Substitutions in a minibinder against a bacterial FeoA domain protein

The surface that the binder covered on this bacterial FeoA domain protein ran from a helix, across a loop and into a strand, with a second loop alongside. Its nonpolar side chains lay among three arginines, a lysine and a glutamate. All structures and outcomes described here were computed, and none rests on a binding measurement.

Target sequence: MRGYFMTLDKLEPGMSGKITVVHGEGLLRRRLLEMGLTPKTIVKVRKVAPMKDPIELYLRSYVLTIRKDDAAMIEVEVIDNGK

Starting binder, 63 residues: QPPSEKEKIRDAARELYNQTKDKVSGEDREILDIMFEGAERRFKESGSAAYYIMLGAYIKQLQ

Modelled complex:
Amino acid sequence: MRGYFMTLDKLEPGMSGKITVVHGEGLLRRRLLEMGLTPKTIVKVRKVAPMKDPIELYLRSYVLTIRKDDAAMIEVEVIDNGK
Amino acid sequence: QPPSEKEKIRDAARELYNQTKDKVSGEDREILDIMFEGAERRFKESGSAAYYIMLGAYIKQLQ
């Protein structure tokens, strides 16, 4: 499957994506990268909080919580739609 | 006094980073350096080795 790209905040629970681009500059970009949200990394959305923010991700065998606005800075290619 | 498990993780990650950094260029090198600096800062501030584990995983991904 090819060509399904979206920002990380658009992935729904159970979906997986491979990170393609981490946008942003300065401290925001640095913090995203140092938490392991790096190009080629596979992430899976575990759940979205009842208030729609934050988003819980599986990443490299641990759980990371990220704000929806920060997730919008990260482009992913969808690789598993959870079904 | 032997090093803690977290210090062992830190030291292994430092060694791996030093072995790897000169073999990587461009955006991959920039990201590697960012992750290393973050891991060092996080460990100093909180004692957590979690970012060193992420650094190691990133380096493995490059191989």

The binder's second helix laid Ile31, Ile34 and Met35 over the patch formed by target Leu33, Thr38 and Pro39, with salt bridges to target Arg29, Arg30 and Glu34 around them. Its third helix stretched from target Met35 and Tyr62 to Lys40, Thr41 and Arg60. Each variant was made from the best design so far and compared with it.

The first variant was Gln61Leu, near the end of the third helix. The glutamine had rested against target Lys40 and hydrogen-bonded to Thr41, Arg60 and the backbone of Pro39. Predicted affinity increased greatly, and the substitution was kept. Leucine gave up those bonds and packed against target Lys40 and Thr41, while binder Asp28 gained a salt bridge to Lys40 and binder Met54 reached target Met35. Covering the carbon atoms of the lysine and threonine was probably worth more than hydrogen bonds that water could also supply.

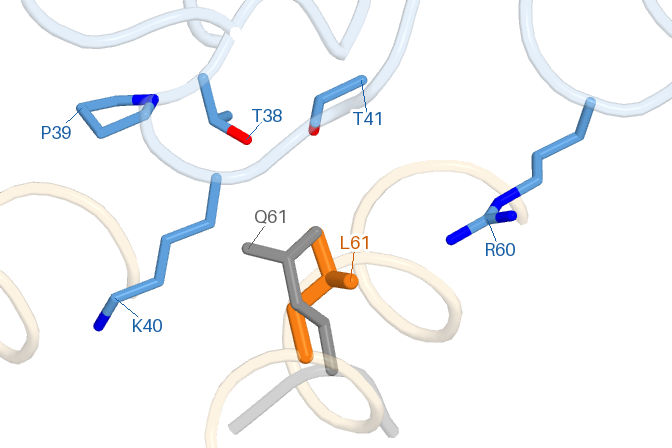
Gln61Leu, with the old side chain gray, the new one orange, and target Thr38, Pro39, Lys40, Thr41 and Arg60 blue. Each close-up shows one of several predicted models, with close polar atoms joined by dashes; the text goes by what most predictions agree on, which may be fewer bonds.

Ile34Leu and Met35Ala came together in the second helix, where the isoleucine had lain against target Arg30 and Leu33 and the methionine against Thr38. Predicted binding was much reduced, and the pair was dropped. Leucine kept both partners, but alanine only grazed target Leu33 and Thr38, and several contacts elsewhere shifted. Shortening the methionine may have left a gap, although the leucine's different branching could also have mattered.

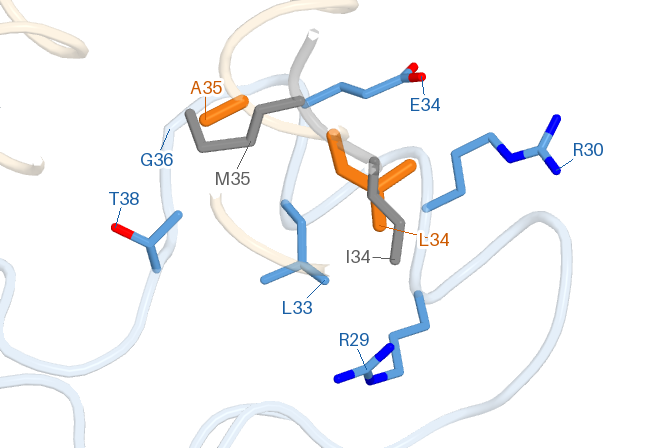
Ile34Leu and Met35Ala beside target Arg30, Leu33 and Thr38.

In the third helix, Met54Ile replaced a residue touching target Met35, Gly36 and Tyr62, and Leu62Phe one that just brushed Lys40. Predicted binding was essentially unchanged, so the variant was set aside. Isoleucine held target Met35 and Tyr62, and phenylalanine stayed marginal to Lys40. Packing thinned at binder Tyr51 and Leu61, but enough nonpolar contact apparently remained.

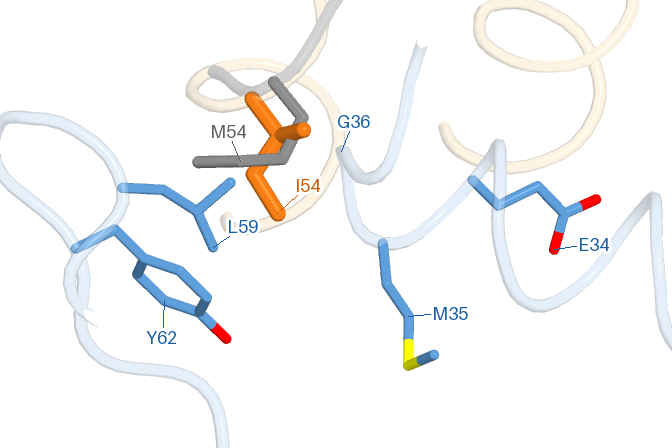
Met54Ile with target Met35, Gly36 and Tyr62.

Glu30Gln altered a second-helix residue salt-bridged to target Arg29, and the accompanying Ile53Val a third-helix residue with no lasting target contact. The pair was predicted to be harmless, without a gain, and was not retained. Neither new residue engaged the target. The bridge seemed dispensable, perhaps because binder Glu27 also paired with that arginine.

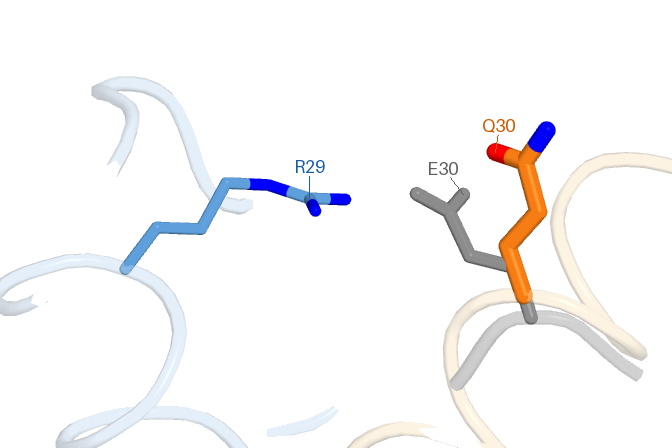
Glu30Gln next to target Arg29.

The next variant combined Glu37Ala, at a second-helix salt bridge to target Arg30, with Leu61Tyr, at the leucine covering Lys40 and Thr41. Predicted affinity decreased, and both were discarded. Alanine lost the bridge, while tyrosine kept the leucine's partners and added a hydrogen bond to target Arg60. Either the missing charge or the bulk of the ring could have outweighed that bond.

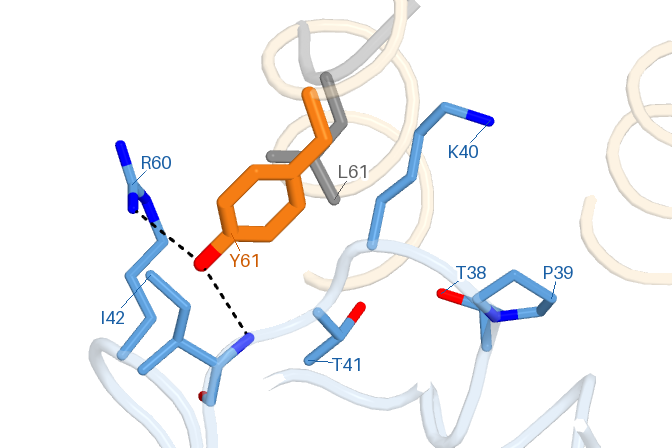
Leu61Tyr among target Lys40, Thr41 and Arg60.

Met35Asn and Glu37Gln changed the binder residues that had met target Thr38 and Arg30, respectively. They were predicted to be very harmful and went no further. The binder could no longer be placed reliably on the target, leaving no contacts to interpret. A short polar amide was plausibly a poor replacement for methionine, but its effect was not separated from that of the lost charge.

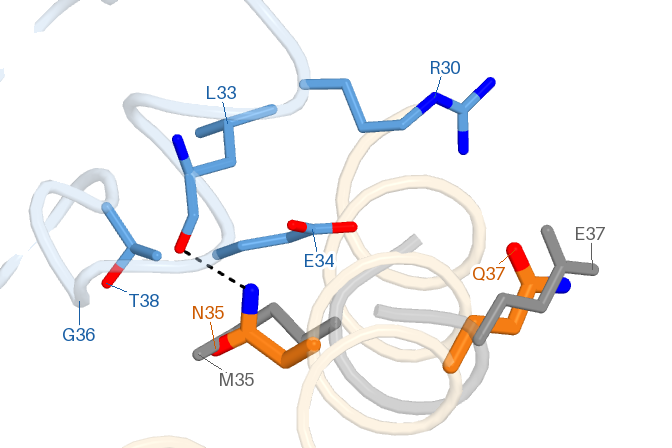
Met35Asn and Glu37Gln with target Arg30, Leu33 and Thr38.

Met54Ile returned alongside Tyr51Phe, also in the third helix. The tyrosine had leaned on target Glu34 and Met35, and the methionine on target Met35, Gly36 and Tyr62. Predicted binding was improved, and both were carried forward. Phenylalanine lay against target Glu34, and isoleucine against target Met35 and Tyr62. The contacts did not explain the gain. Removing a hydroxyl may have made the ring easier to bury, but neither substitution was tested alone.

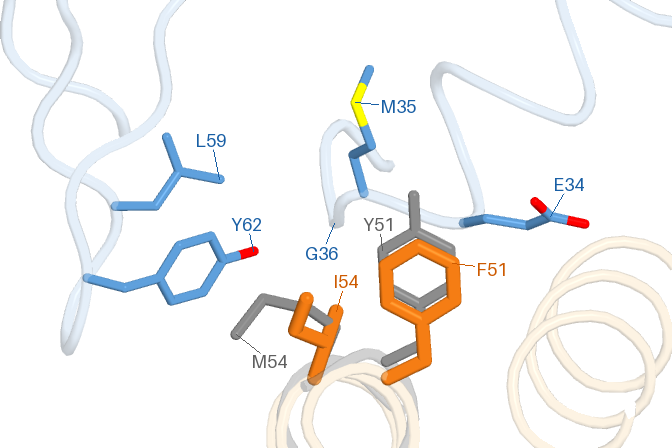
Tyr51Phe and Met54Ile near target Glu34, Met35 and Tyr62.

Further along that helix came Ala57His and Lys60Glu, at positions with no steady hold on the target in the best design so far. The pair was predicted to be helpful and was adopted. Both new residues engaged target Arg60, histidine by packing and glutamate through a salt bridge. A broader side chain and a reversed charge would each suit an arginine, so either or both could have contributed.

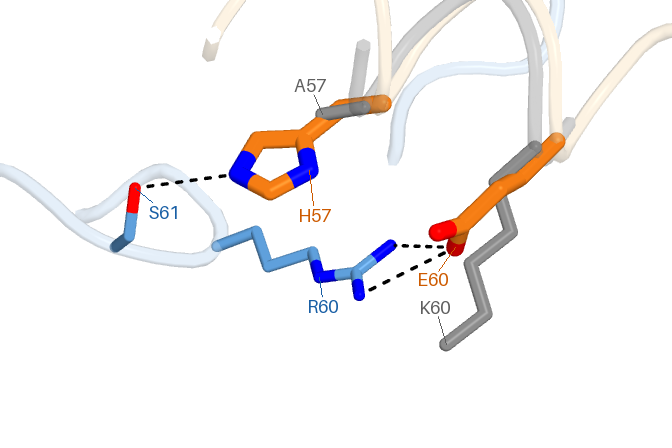
Ala57His and Lys60Glu beside target Arg60 and Ser61.

Glu30Ile was then paired with Leu61Tyr, replacing a salt-bridge partner of target Arg29 and the leucine on Lys40 and Thr41. This reduced predicted binding, and neither was kept. Isoleucine made no lasting contact, and tyrosine again sat on target Lys40 and Thr41. Since both variants containing this tyrosine lost ground, the ring probably fitted less well than leucine, though each also removed a glutamate.

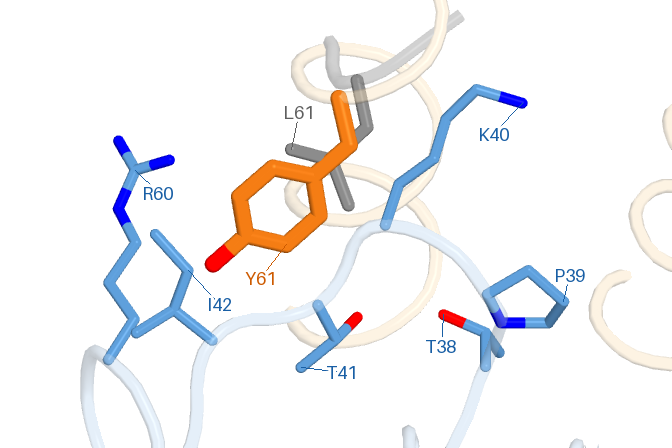
Leu61Tyr with target Pro39, Lys40, Thr41 and Arg60.

Met35Tyr and Leu62Asp replaced the binder methionine on target Thr38 and the leucine at the fringe of Lys40. Predicted affinity decreased sharply, and the variant was rejected. No trustworthy bound arrangement emerged. A rigid ring may not have fitted where methionine could bend, although aspartate, a poor helix former, might also have unsettled the end of the third helix.

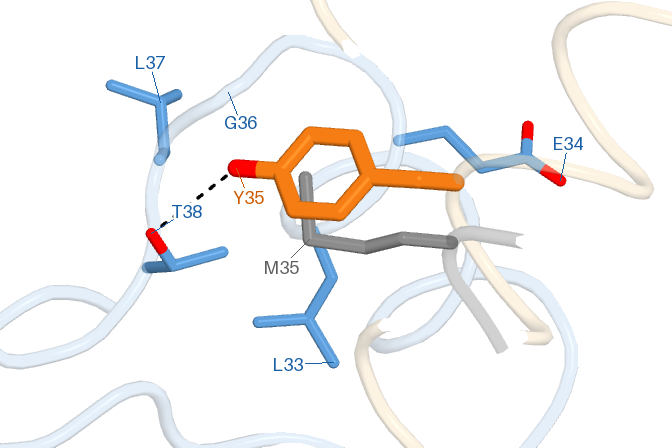
Met35Tyr near target Leu33, Gly36 and Thr38.

Asp28Gln and Glu30Tyr exchanged two second-helix acids that had paired with target Lys40 and Arg29, respectively. Predicted affinity stayed about level, and the best design so far stood. The new side chains only skimmed those partners, while binder Glu37 regained a salt bridge to target Arg30 that had lapsed. The two lost bridges were probably worth little, or the regained one compensated.

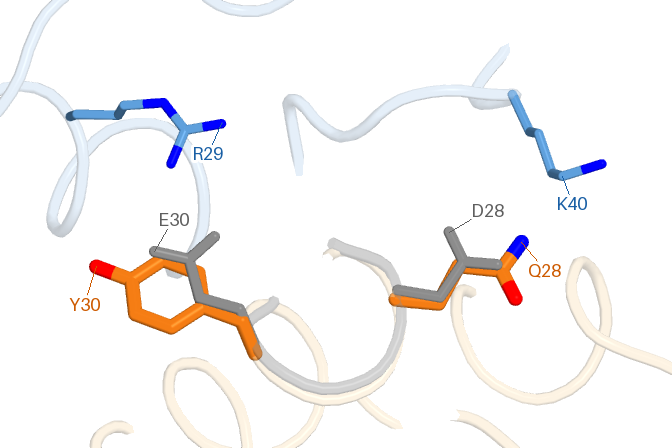
Asp28Gln and Glu30Tyr with target Lys40 and Arg29.

His57Arg was tested alone, at the histidine that lay against target Arg60. It was predicted to be harmful, so histidine stayed. The new arginine hydrogen-bonded to target Ser61 but brought its positive charge close to Arg60, and the repulsion likely cost more than the bond returned.

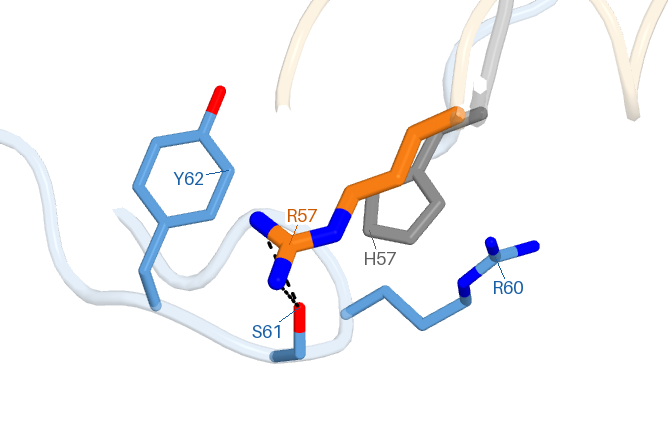
His57Arg beside target Arg60, Ser61 and Tyr62.

Back in the second helix, Ile34Tyr changed the residue resting on target Arg30 and Leu33, and Arg42Phe one that scarcely reached target Glu34. A large decrease in predicted affinity ruled the pair out. Tyrosine retained Arg30 but lost Leu33, and phenylalanine found no steady partner. Losing the aliphatic contact with the target leucine seemed the likelier cause, though the second substitution could have added to it.

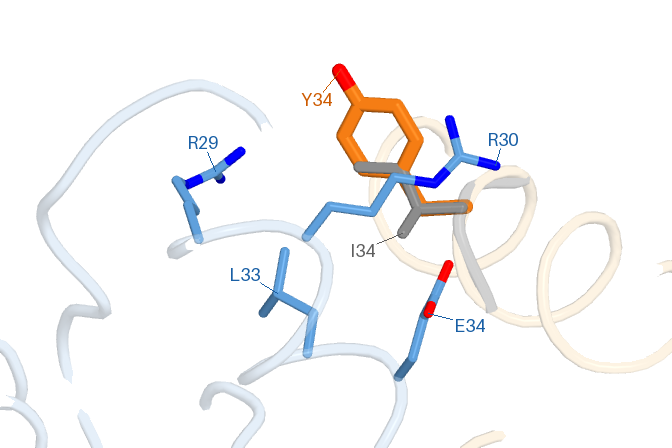
Ile34Tyr with target Arg30 and Leu33.

Glu27Asp shortened a second-helix side chain bridged to target Arg29, while Ile31Met replaced the isoleucine on Leu33 and Pro39. Predicted binding was strongly reduced, and the original residues remained. Aspartate no longer held the arginine, whereas methionine touched both of the isoleucine's partners. The glutamate's reach may have been important, or the flexible methionine may have packed less snugly than a branched residue.

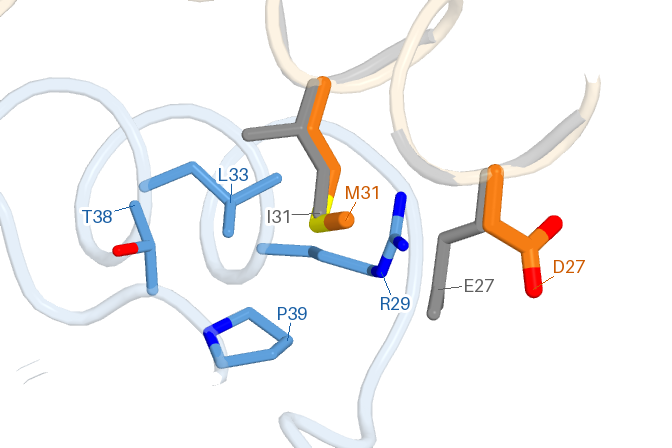
Glu27Asp and Ile31Met near target Arg29, Leu33 and Pro39.

Ile34Lys came with Arg41Ala in the same helix. The isoleucine had covered target Arg30 and Leu33, and the arginine had formed a salt bridge with target Glu34. Together they were predicted to be highly harmful and were dropped. Lysine abandoned the packing and sat near the like charge of target Arg29, and alanine lost the bridge. All three effects could have weighed against the variant.

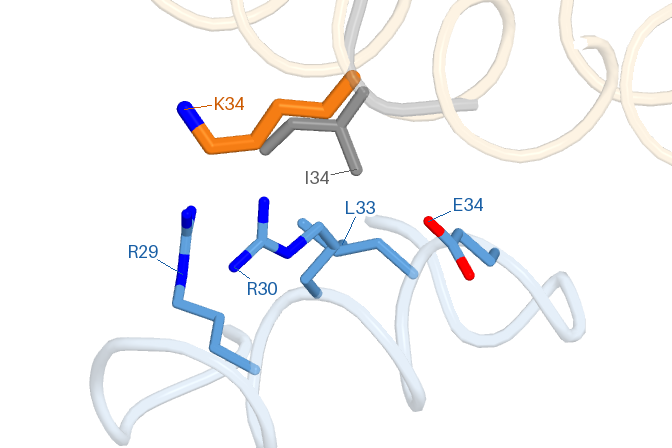
Ile34Lys among target Arg29, Arg30 and Leu33.

Glu60Ile and Leu61Glu reversed the order of acidic and nonpolar residues in the third helix, where glutamate had paired with target Arg60 and leucine had covered Lys40 and Thr41. Predicted affinity decreased steeply, and neither was retained. Isoleucine made no steady contact. The new glutamate bridged to target Arg60 and hydrogen-bonded to Thr41, but the leucine's packing disappeared, as did the bridge from binder Asp28 to target Lys40. As with the starting glutamine, polar bonds here seemed a poor trade for nonpolar cover.

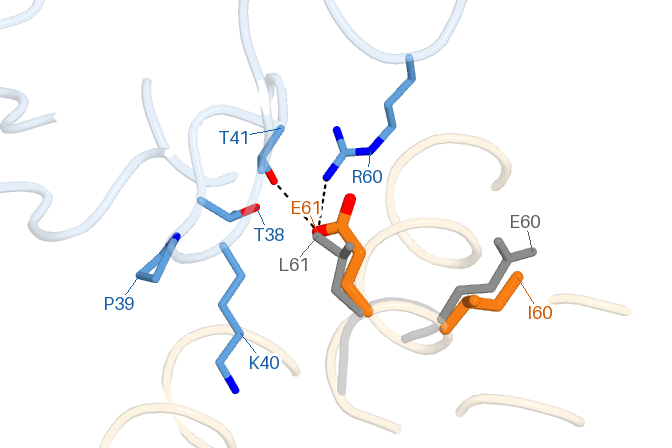
Glu60Ile and Leu61Glu with target Lys40, Thr41 and Arg60.

Asp28Gln was next made by itself, at the salt bridge to target Lys40. It left predicted binding about the same and was not taken up. Glutamine hardly touched the lysine, and binder Glu37 again paired with target Arg30, suggesting that these peripheral bridges could stand in for one another.

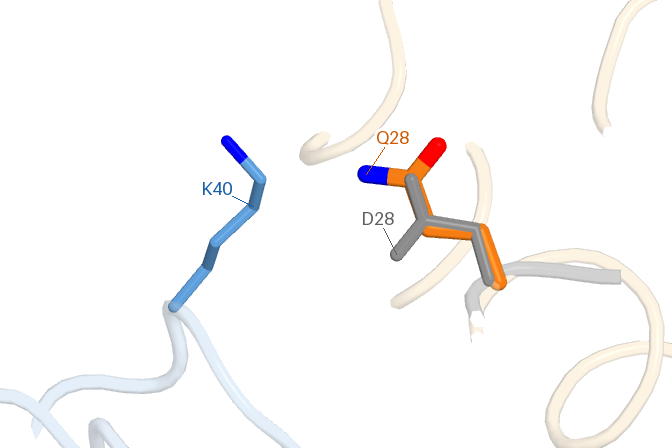
Asp28Gln next to target Lys40.

Ser48Asp lay in the loop before the third helix, where serine had no persistent target contact. It was predicted to be neutral, and serine stayed. Aspartate also found no partner, presumably being too far away for its charge to matter.

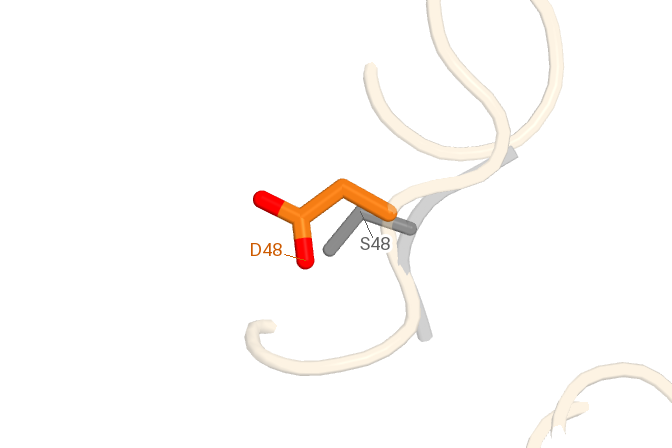
Ser48Asp, with no target residue near enough to be drawn.

Asp28Arg reversed the charge of the binder residue paired with target Lys40. Predicted binding was effectively unchanged, and aspartate was retained. Arginine made no steady contact and could probably turn toward solvent, avoiding the lysine's charge.

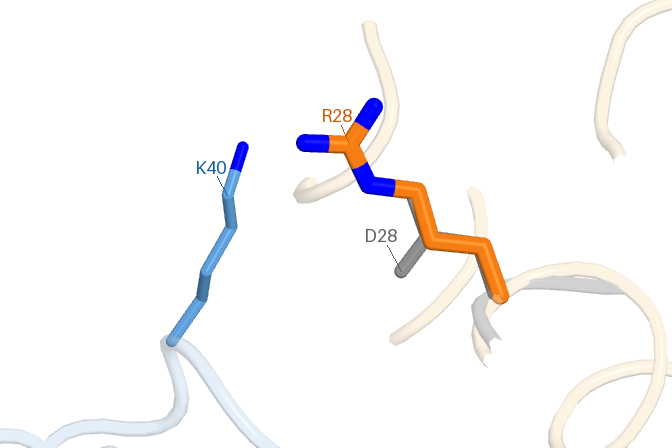
Asp28Arg with target Lys40.

The best design overall carried Tyr51Phe, Met54Ile, Ala57His, Lys60Glu and Gln61Leu, all in the third helix. Its predicted binding was greatly improved over the start, and its interface was modelled with confidence.

Final binder: QPPSEKEKIRDAARELYNQTKDKVSGEDREILDIMFEGAERRFKESGSAAFYIILGHYIELLQ

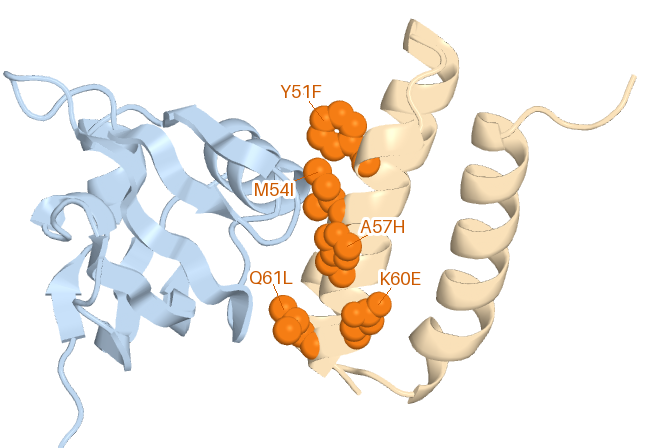
The final complex, with the target pale blue, the binder pale orange and the side chains that differ from the start as orange spheres.

Against this target, the predictions favored a nonpolar core of medium-sized side chains, with binder Ile31, Ile34 and Met35 over target Leu33, Pro39, Arg30 and Thr38. Every variant that altered this trio fared far worse, though each carried two substitutions. On the third helix, the clearest preference was for leucine at position 61, against target Lys40 and Thr41. Binder Phe51 and Ile54 covered target Glu34, Met35 and Tyr62, and binder Tyr58 rested on target Thr38.

Around that core, the predictions favored binder His57 and Glu60 at target Arg60. The bridges from binder Glu27 to target Arg29 and from binder Arg41 to target Glu34 looked worth preserving, although neither was tested alone, while those from binder Asp28 and Glu30 appeared optional. The predictions argued against arginine at binder position 57 and, on the evidence of paired substitutions, against aromatic or positive residues at 34, small, polar or aromatic ones at 35, and tyrosine or glutamate at 61.